# Editing a nanobody against the S4 domain-containing protein YaaA

The target, YaaA from Bacillota: MVKIKGEYITLGQLLKKEGLIAAGGETRFFIENNLIKVNNELETRRGKKLFDGDVVEINSEKFVIKNED

The starting nanobody, numbered sequentially along its chain: QWQLVESGGGLVQAGGSLRLSCTASGRRSSDFLAGWYRQTAGNEREWVAYITVKGKTKYADSVKGRFTISRDNAKNTVYLQMNSLKPEDTAVYYCAARRFFFPGSLEPSSWSSWGQGTPVTVSS

Predicted complex (target, then binder):
């Protein structure tokens, strides 16, 4: 469960928030070297917007986006 | 987590070949990054090669051109084909797995699952 404050978080912002990259400059490396799906579809765009209820799968690990109340 | 079992080690003459296998269980192995490390007595584990979920490979300079890492996702197995073996390749070989591939992370402590190791001896 990944909690966000705004309407969405981008894929690049998710990776940084979850500690999978340290800075935005590492995002392309991470995307090129891991298998990322959004709602079961392959995703390669760092700017992909992720909304409440979206499911991001990185390799075999799931991250579910949830708005904070 | 993954449970990893190595096999294929043994004694071989210099110039010979061995193929190491690392079979995963517990979780789907098709979605893990795999690496091979080796260790000699009194030393830290040395990185040898890795293969990503997407099939990208990289090798340590000392084995480049001689070793090939590959995977067979249907068998949940990662291989290390070792050709043109040298006495300097003598070590215990370990496979390792992790969920994500991070920039700059080849330190042994960055891997979450390890096999028990398979010894390889290359005689001159």
């Amino acid at each position: 469960m990944v909690k966000i404050k705004g309407e969405y978080i981008t894929l690049g912002q998710l990776l940084k928030k979850e500690g999978l990259i340290a800075a935005g400059g590492e995002t392309r490396f991470f995307i090129e070297n891991n298998l990322i799906k959004v709602n079961n579809e392959l995703e390669t765009r760092r700017g992909k917007k992720l909304f409440d209820g979206d499911v991001v799968e990185i390799n075999s690990e799931k991250f579910v986006i949830k708005n904070e109340d | 987590q993954w449970q990893l079992v190595e096999s294929g080690g043994g004694l071989v003459q210099a110039g010979g070949s061995l193929r190491l296998s690392c079979t995963a269980s517990g979780r789907r192995s098709s979605d893990f990054l795999a690496g091979w490390y080796r260790q000699t007595a009194g030393n830290e584990r040395e990185w040898v090669a890795y293969i990503t979920v997407k099939g990208k490979t990289k090798y340590a300079d000392s084995v480049k051109g001689r070793f090939t890492i590959s995977r067979d996702n249907a068998k949940n197995t990662v291989y290390l084909q070792m050709n043109s073996l040298k006495p300097e390749d003598t070590a215990v070989y370990y496979c390792a797995a992790r969920r994500f591939f991070f920039p700059g992370s080849l330190e042994p402590s960055s891997w979450s699952s390890w096999g028990q190791g398979t010894p390889v001896t290359v005689s001159s």

All structures and binding effects described here came from calculation rather than experiment.

## Candidate 1: R27L, L33S and F101L

With R27L, L33S and F101L, predicted binding was weaker than for the starting nanobody, the first parent sequence. In CDR1, R27 had made a hydrogen bond to target S60 and a salt bridge to E61, while L33 had no steady contact. In CDR3, F101 had rested against target F29 and N33. The candidate could not be placed reliably, perhaps partly because leucine cannot replace arginine's charge.

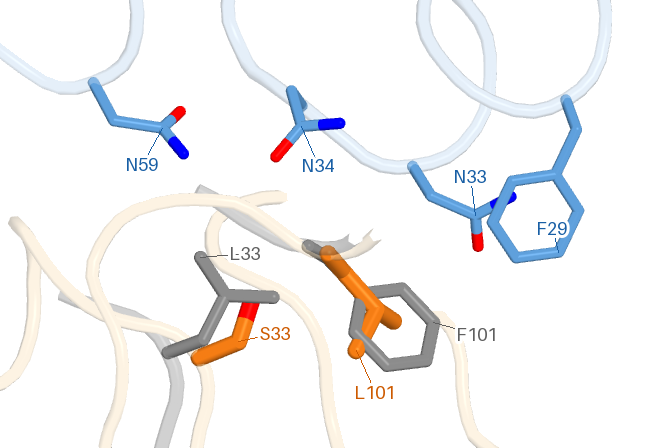
F101L and L33S are shown with target F29, N33, N34 and N59, with old side chains gray, new ones orange and target residues blue. In every panel, a dashed line is a polar contact in that particular model; the text follows the consensus of the predictions, so the two can differ.

## Candidate 2: D31E, F101L and F102Y

D31E, F101L and F102Y left predicted affinity about the same, and the parent sequence stayed. Each replacement kept its predecessor's partners: E31 lay against target S60, Y102 against target L20 and F30, and L101 against target F29 and N33. L101 also retained a hydrogen bond to target N34 through its backbone, suggesting that a ring was dispensable there.

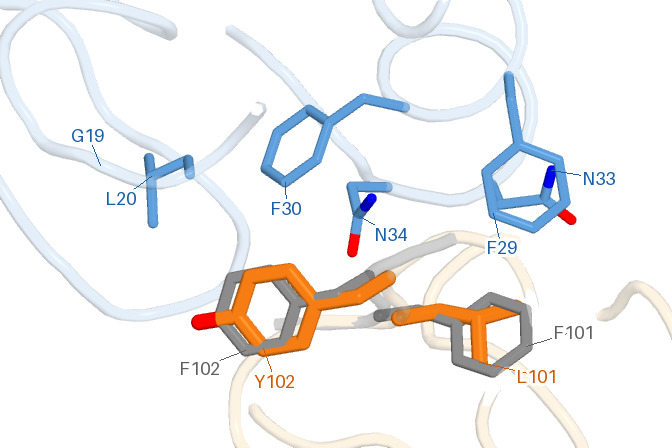
F101L and F102Y appear with target L20, F29, F30, N33 and N34.

## Candidate 3: R27N and F100L

The calculation disfavored R27N with F100L. Binder F100 had nestled among target L20, F30, I58, E61 and F63, a mostly hydrophobic patch suited to a large ring. No dependable binding mode emerged. Leucine may have filled the patch less well, but asparagine also removed the charge that paired with target E61.

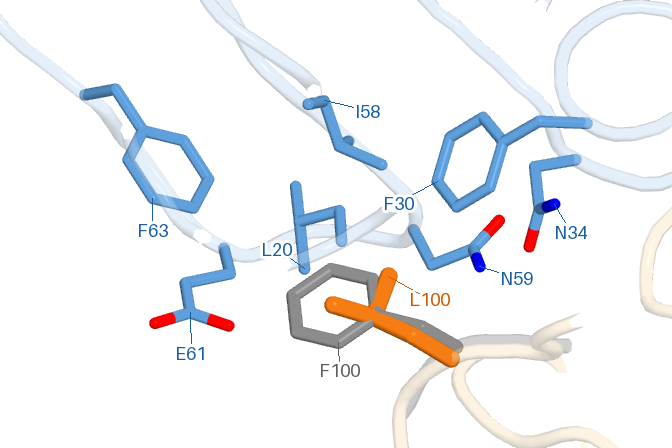
F100L is shown among target L20, F30, I58, E61 and F63.

## Candidate 4: K56I and F100R

K56I and F100R were predicted to destabilize the complex, whose arrangement became uncertain. K56, in CDR2, had only grazed target N33. That made F100R the likelier cause, since burying a charge among nonpolar side chains is costly.

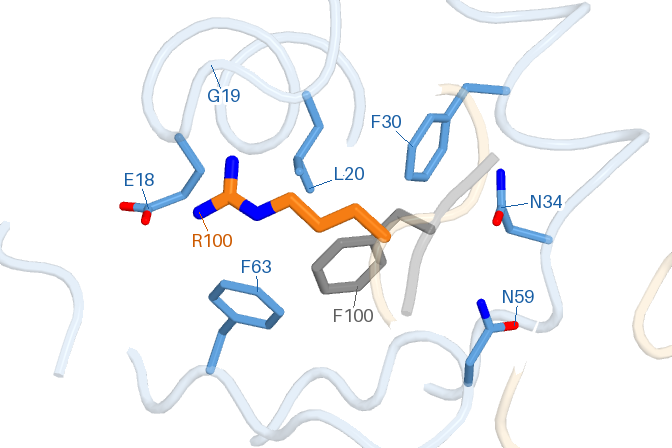
F100R is overlaid on the parent sequence's pose, near target E18, L20, F30 and F63.

## Candidate 5: F100A and F101L

Predicted affinity fell with F100A and F101L, and the nanobody found no convincing position. Because F101L had been tolerated in candidate 2, suspicion fell on alanine, whose lone methyl group would leave most of F100's space empty.

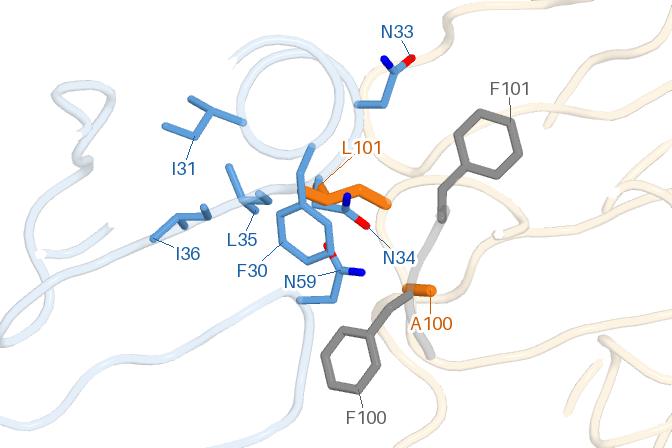
F100A and F101L are overlaid on the parent sequence's pose, with target F30, N33, N34 and N59.

## Candidate 6: F100L and F102V

Together, F100L and F102V were predicted to diminish binding. Both binder rings had leaned on target L20 and F30, and smaller aliphatic side chains probably covered that surface less fully. The modelled complex was too uncertain to confirm this.

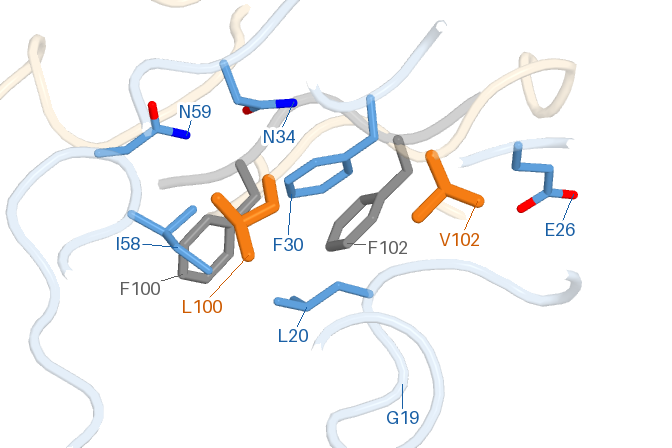
F100L and F102V appear with target L20, E26, F30 and I58.

## Candidate 7: R99N, F101E and P103S

Predicted binding was weaker after R99N, F101E and P103S. Binder R99 had formed a salt bridge with target E61, while F101 and P103 had both touched target F29. The edits removed a positive charge, made two nonpolar side chains polar and gave up proline's rigidity. With no trustworthy placement, any of these could have been responsible.

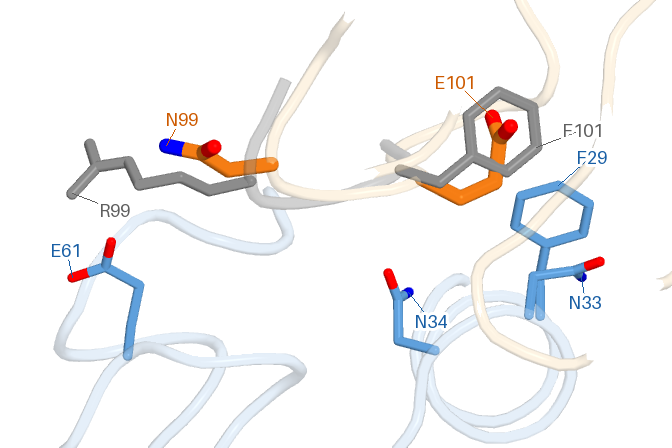
F101E and R99N are shown with target F29, N33, N34 and E61.

## Candidate 8: L33V and K54L

L33V and K54L were predicted to boost binding greatly, and this candidate became the parent sequence. In CDR2, K54 had touched target N34 and L35 and hydrogen-bonded to the backbone of target I31. Leucine gave up that bond, kept the packing and added target N33, while binder K56 gained a hydrogen bond to the target's E32 backbone.

A nonpolar side chain may suit the surface around target L35 better than a charged one. Binder V33 merely brushed target N59, although its contribution could not be separated.

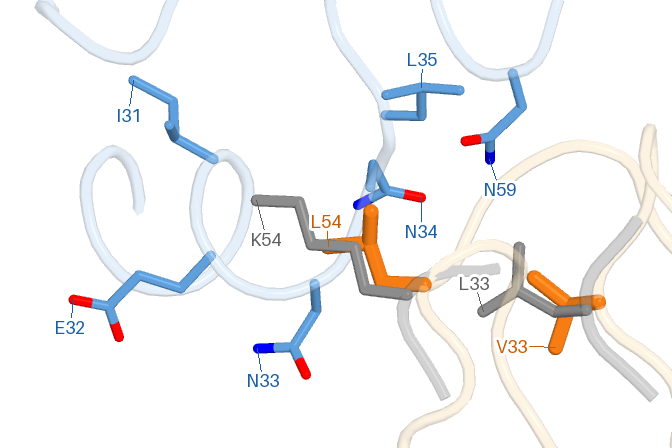
K54L and L33V appear with target I31, E32, N33, N34, L35 and N59.

## Candidate 9: D31S and K56L

Against the new parent sequence, D31S and K56L lowered predicted affinity. Serine preserved the hydrogen bond that D31 now made to target S60, and also touched target N59. Leucine's side chain, however, could not replace K56's bond to the target's E32 backbone, and binder F100 lost contact with target F63. Either loss may have mattered.

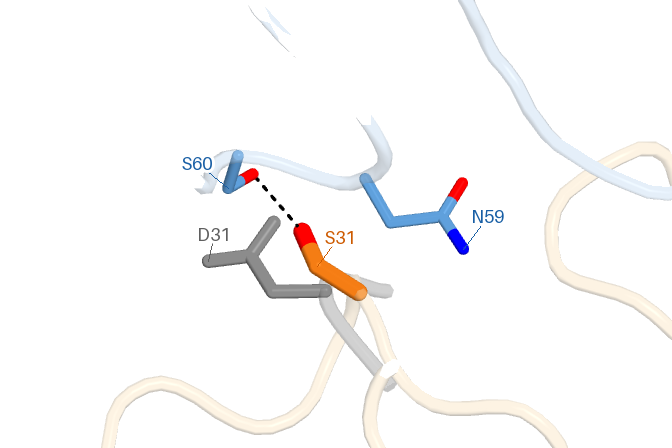
D31S is shown beside target N59 and S60.

## Candidate 10: V53Y and P103N

V53Y and P103N were strongly disfavored by the calculation, which gave no reliable arrangement. Binder V53 had fitted against target L35 and N59, where tyrosine may have been too bulky. Replacing P103 could also have loosened CDR3 and its contact with target F29.

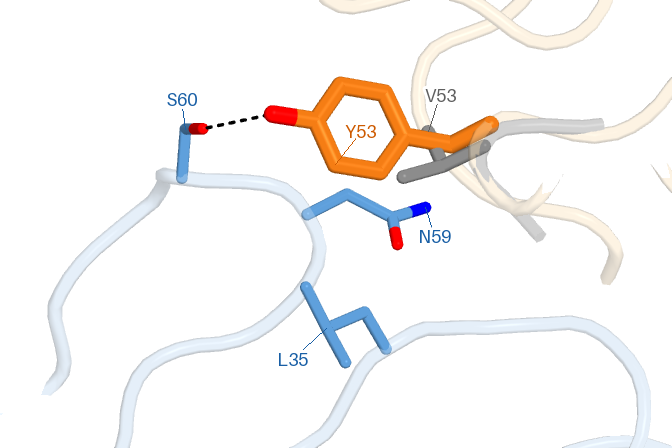
V53Y appears with target L35, N59 and S60.

## Candidate 11: L54T and F100L

Predicted affinity fell sharply with L54T and F100L. The new contacts could not be established, but the edits plausibly reduced hydrophobic coverage in two places at once: around target L35 and at the patch containing target L20, F30 and I58.

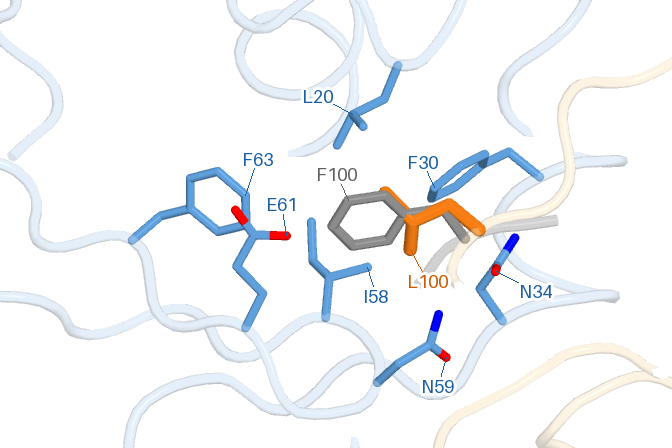
F100L is drawn with target L20, F30, I58 and F63.

## Candidate 12: D31L and K56N

With D31L and K56N, predicted binding was stronger, and both edits joined the parent sequence. Binder N56 kept the hydrogen bond to the target's E32 backbone and added one to target N33, which binder T52 now touched too. L31 lost aspartate's bond to target S60 and only skimmed the surface. The contacts pointed toward asparagine, whose amide can both donate and accept hydrogen bonds, though neither edit was tested alone.

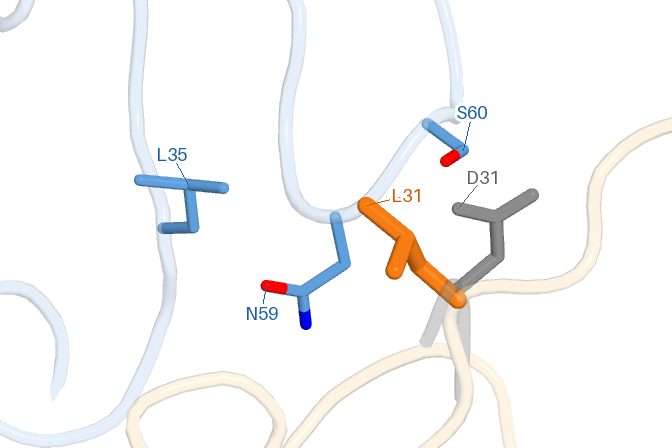
D31L is shown near target L35, N59 and S60.

## Candidate 13: S30G and T52S

S30G and T52S were predicted to diminish binding. Like threonine, S52 lay against target N33, while G30 made a glancing new contact with target S60. Nearby, binder R27 lost its salt bridge to target E61, possibly because glycine made CDR1 more flexible.

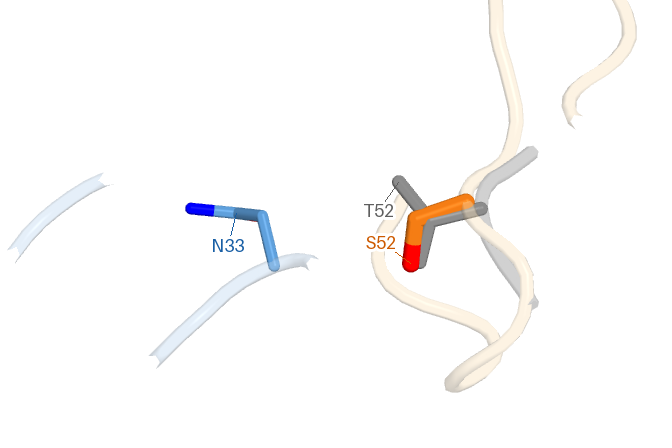
T52S appears beside target N33.

## Candidate 14: T52S and W111Y

Pairing T52S with W111Y made predicted binding far weaker. The contacts did not explain this: S52 still met target N33, and neither residue at CDR3 position 111 steadily touched the target. Threonine's methyl group or tryptophan's larger ring system may have supported the binder's loops.

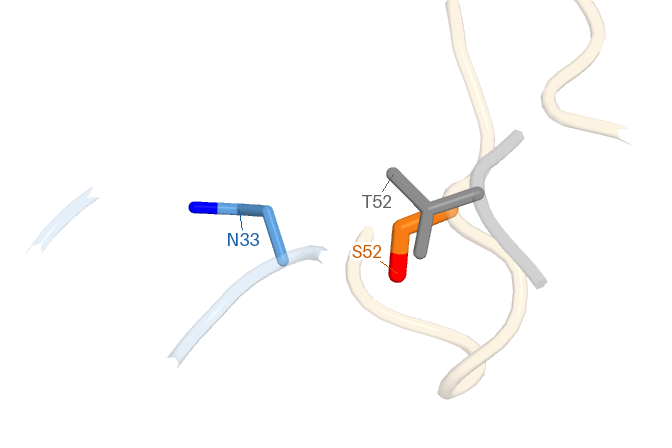
T52S is drawn with target N33.

## Candidate 15: L31F, L54K and F101L

The combination of L31F, L54K and F101L was predicted to destabilize the complex. F31 lay against target N59 and S60, and L101 kept phenylalanine's contacts. The restored K54 hydrogen-bonded to the target backbone at I31 and E32 but lost leucine's packing against target N33.

Elsewhere, binder R28 gained a salt bridge to target E61 and F102 regained a lapsed contact with target F30, while F100 lost target F63. Extra polar bonds were thus no guarantee of improvement. As in candidate 8, the result was consistent with a preference for leucine at binder position 54.

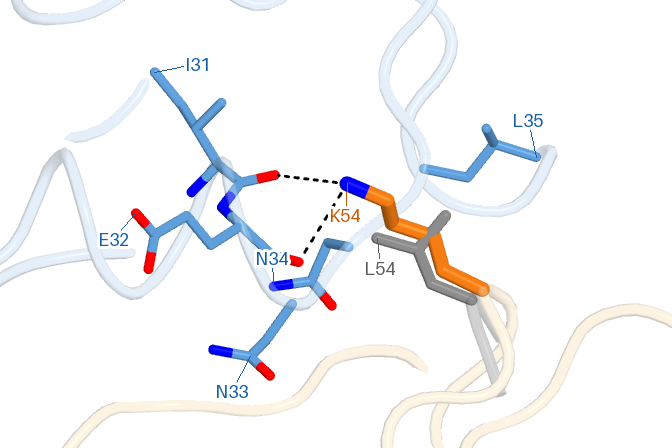
L54K is shown with target I31, E32, N33, N34 and L35.

## Candidate 16: R98A, S105M and L106D

Predicted affinity rose with R98A, S105M and L106D, and all three were kept. None of these CDR3 positions steadily contacted the target before or after. Binder F102 picked up target F30, while P103 let go of target E26. The loop may have settled differently, but the contacts did not reveal which edit helped.

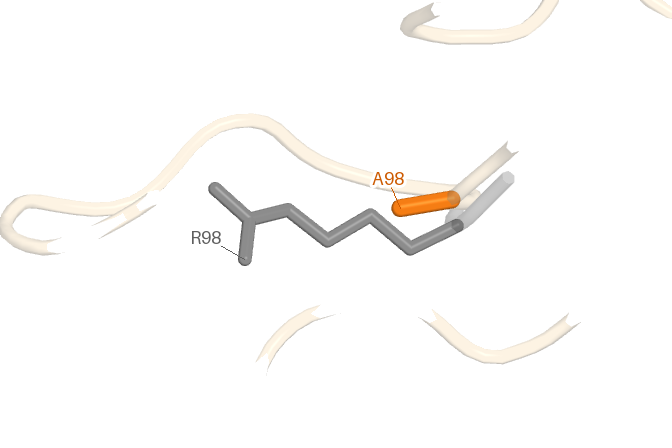
R98A is shown with no target residue close enough to draw.

## What the predictions favor against YaaA

Candidate 16 was the best design overall, with far stronger predicted binding than the start and a confidently modelled interface. It carried D31L, L33V, K54L, K56N, R98A, S105M and L106D.

Its sequence: QWQLVESGGGLVQAGGSLRLSCTASGRRSSLFVAGWYRQTAGNEREWVAYITVLGNTKYADSVKGRFTISRDNAKNTVYLQMNSLKPEDTAVYYCAAARFFFPGMDEPSSWSSWGQGTPVTVSS

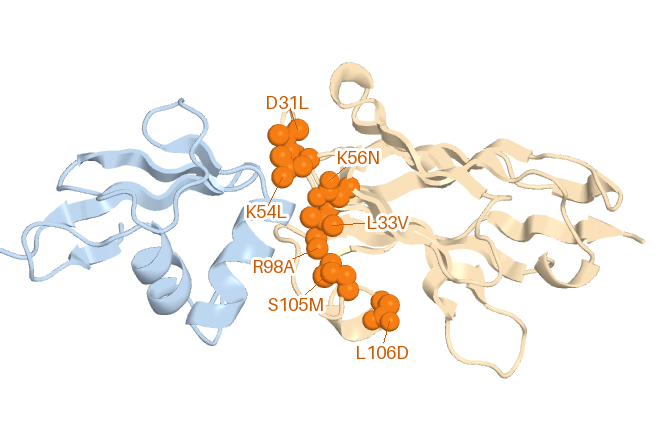
The final complex shows the target in pale blue and the binder in pale orange, with side chains that differ from the start as orange spheres.

The predictions favored a hydrophobic CDR3 tip, with F100 in the patch formed by target L20, F30, I58 and F63, F102 alongside, and F101 and P103 against target F29. Leucine at 101 and tyrosine at 102 appeared tolerable. Binder R27 and R99 supplied positive partners for target E61, while L31 touched target N59 and bonded to S60 through its own backbone.

In CDR2, the favored pattern was threonine at 52 against target N33, a compact valine at 53 and a nonpolar leucine at 54 against target L35, and asparagine at 56 hydrogen-bonding to target E32 and N33.

Because edits always came in groups, the cautions are inferences. The clearest is to avoid shrinking or charging binder F100, since every candidate that replaced it was disfavored. The calculation also went against candidates that removed R27, R99 or P103, enlarged V53, made position 54 polar or 56 hydrophobic, or trimmed T52 or W111.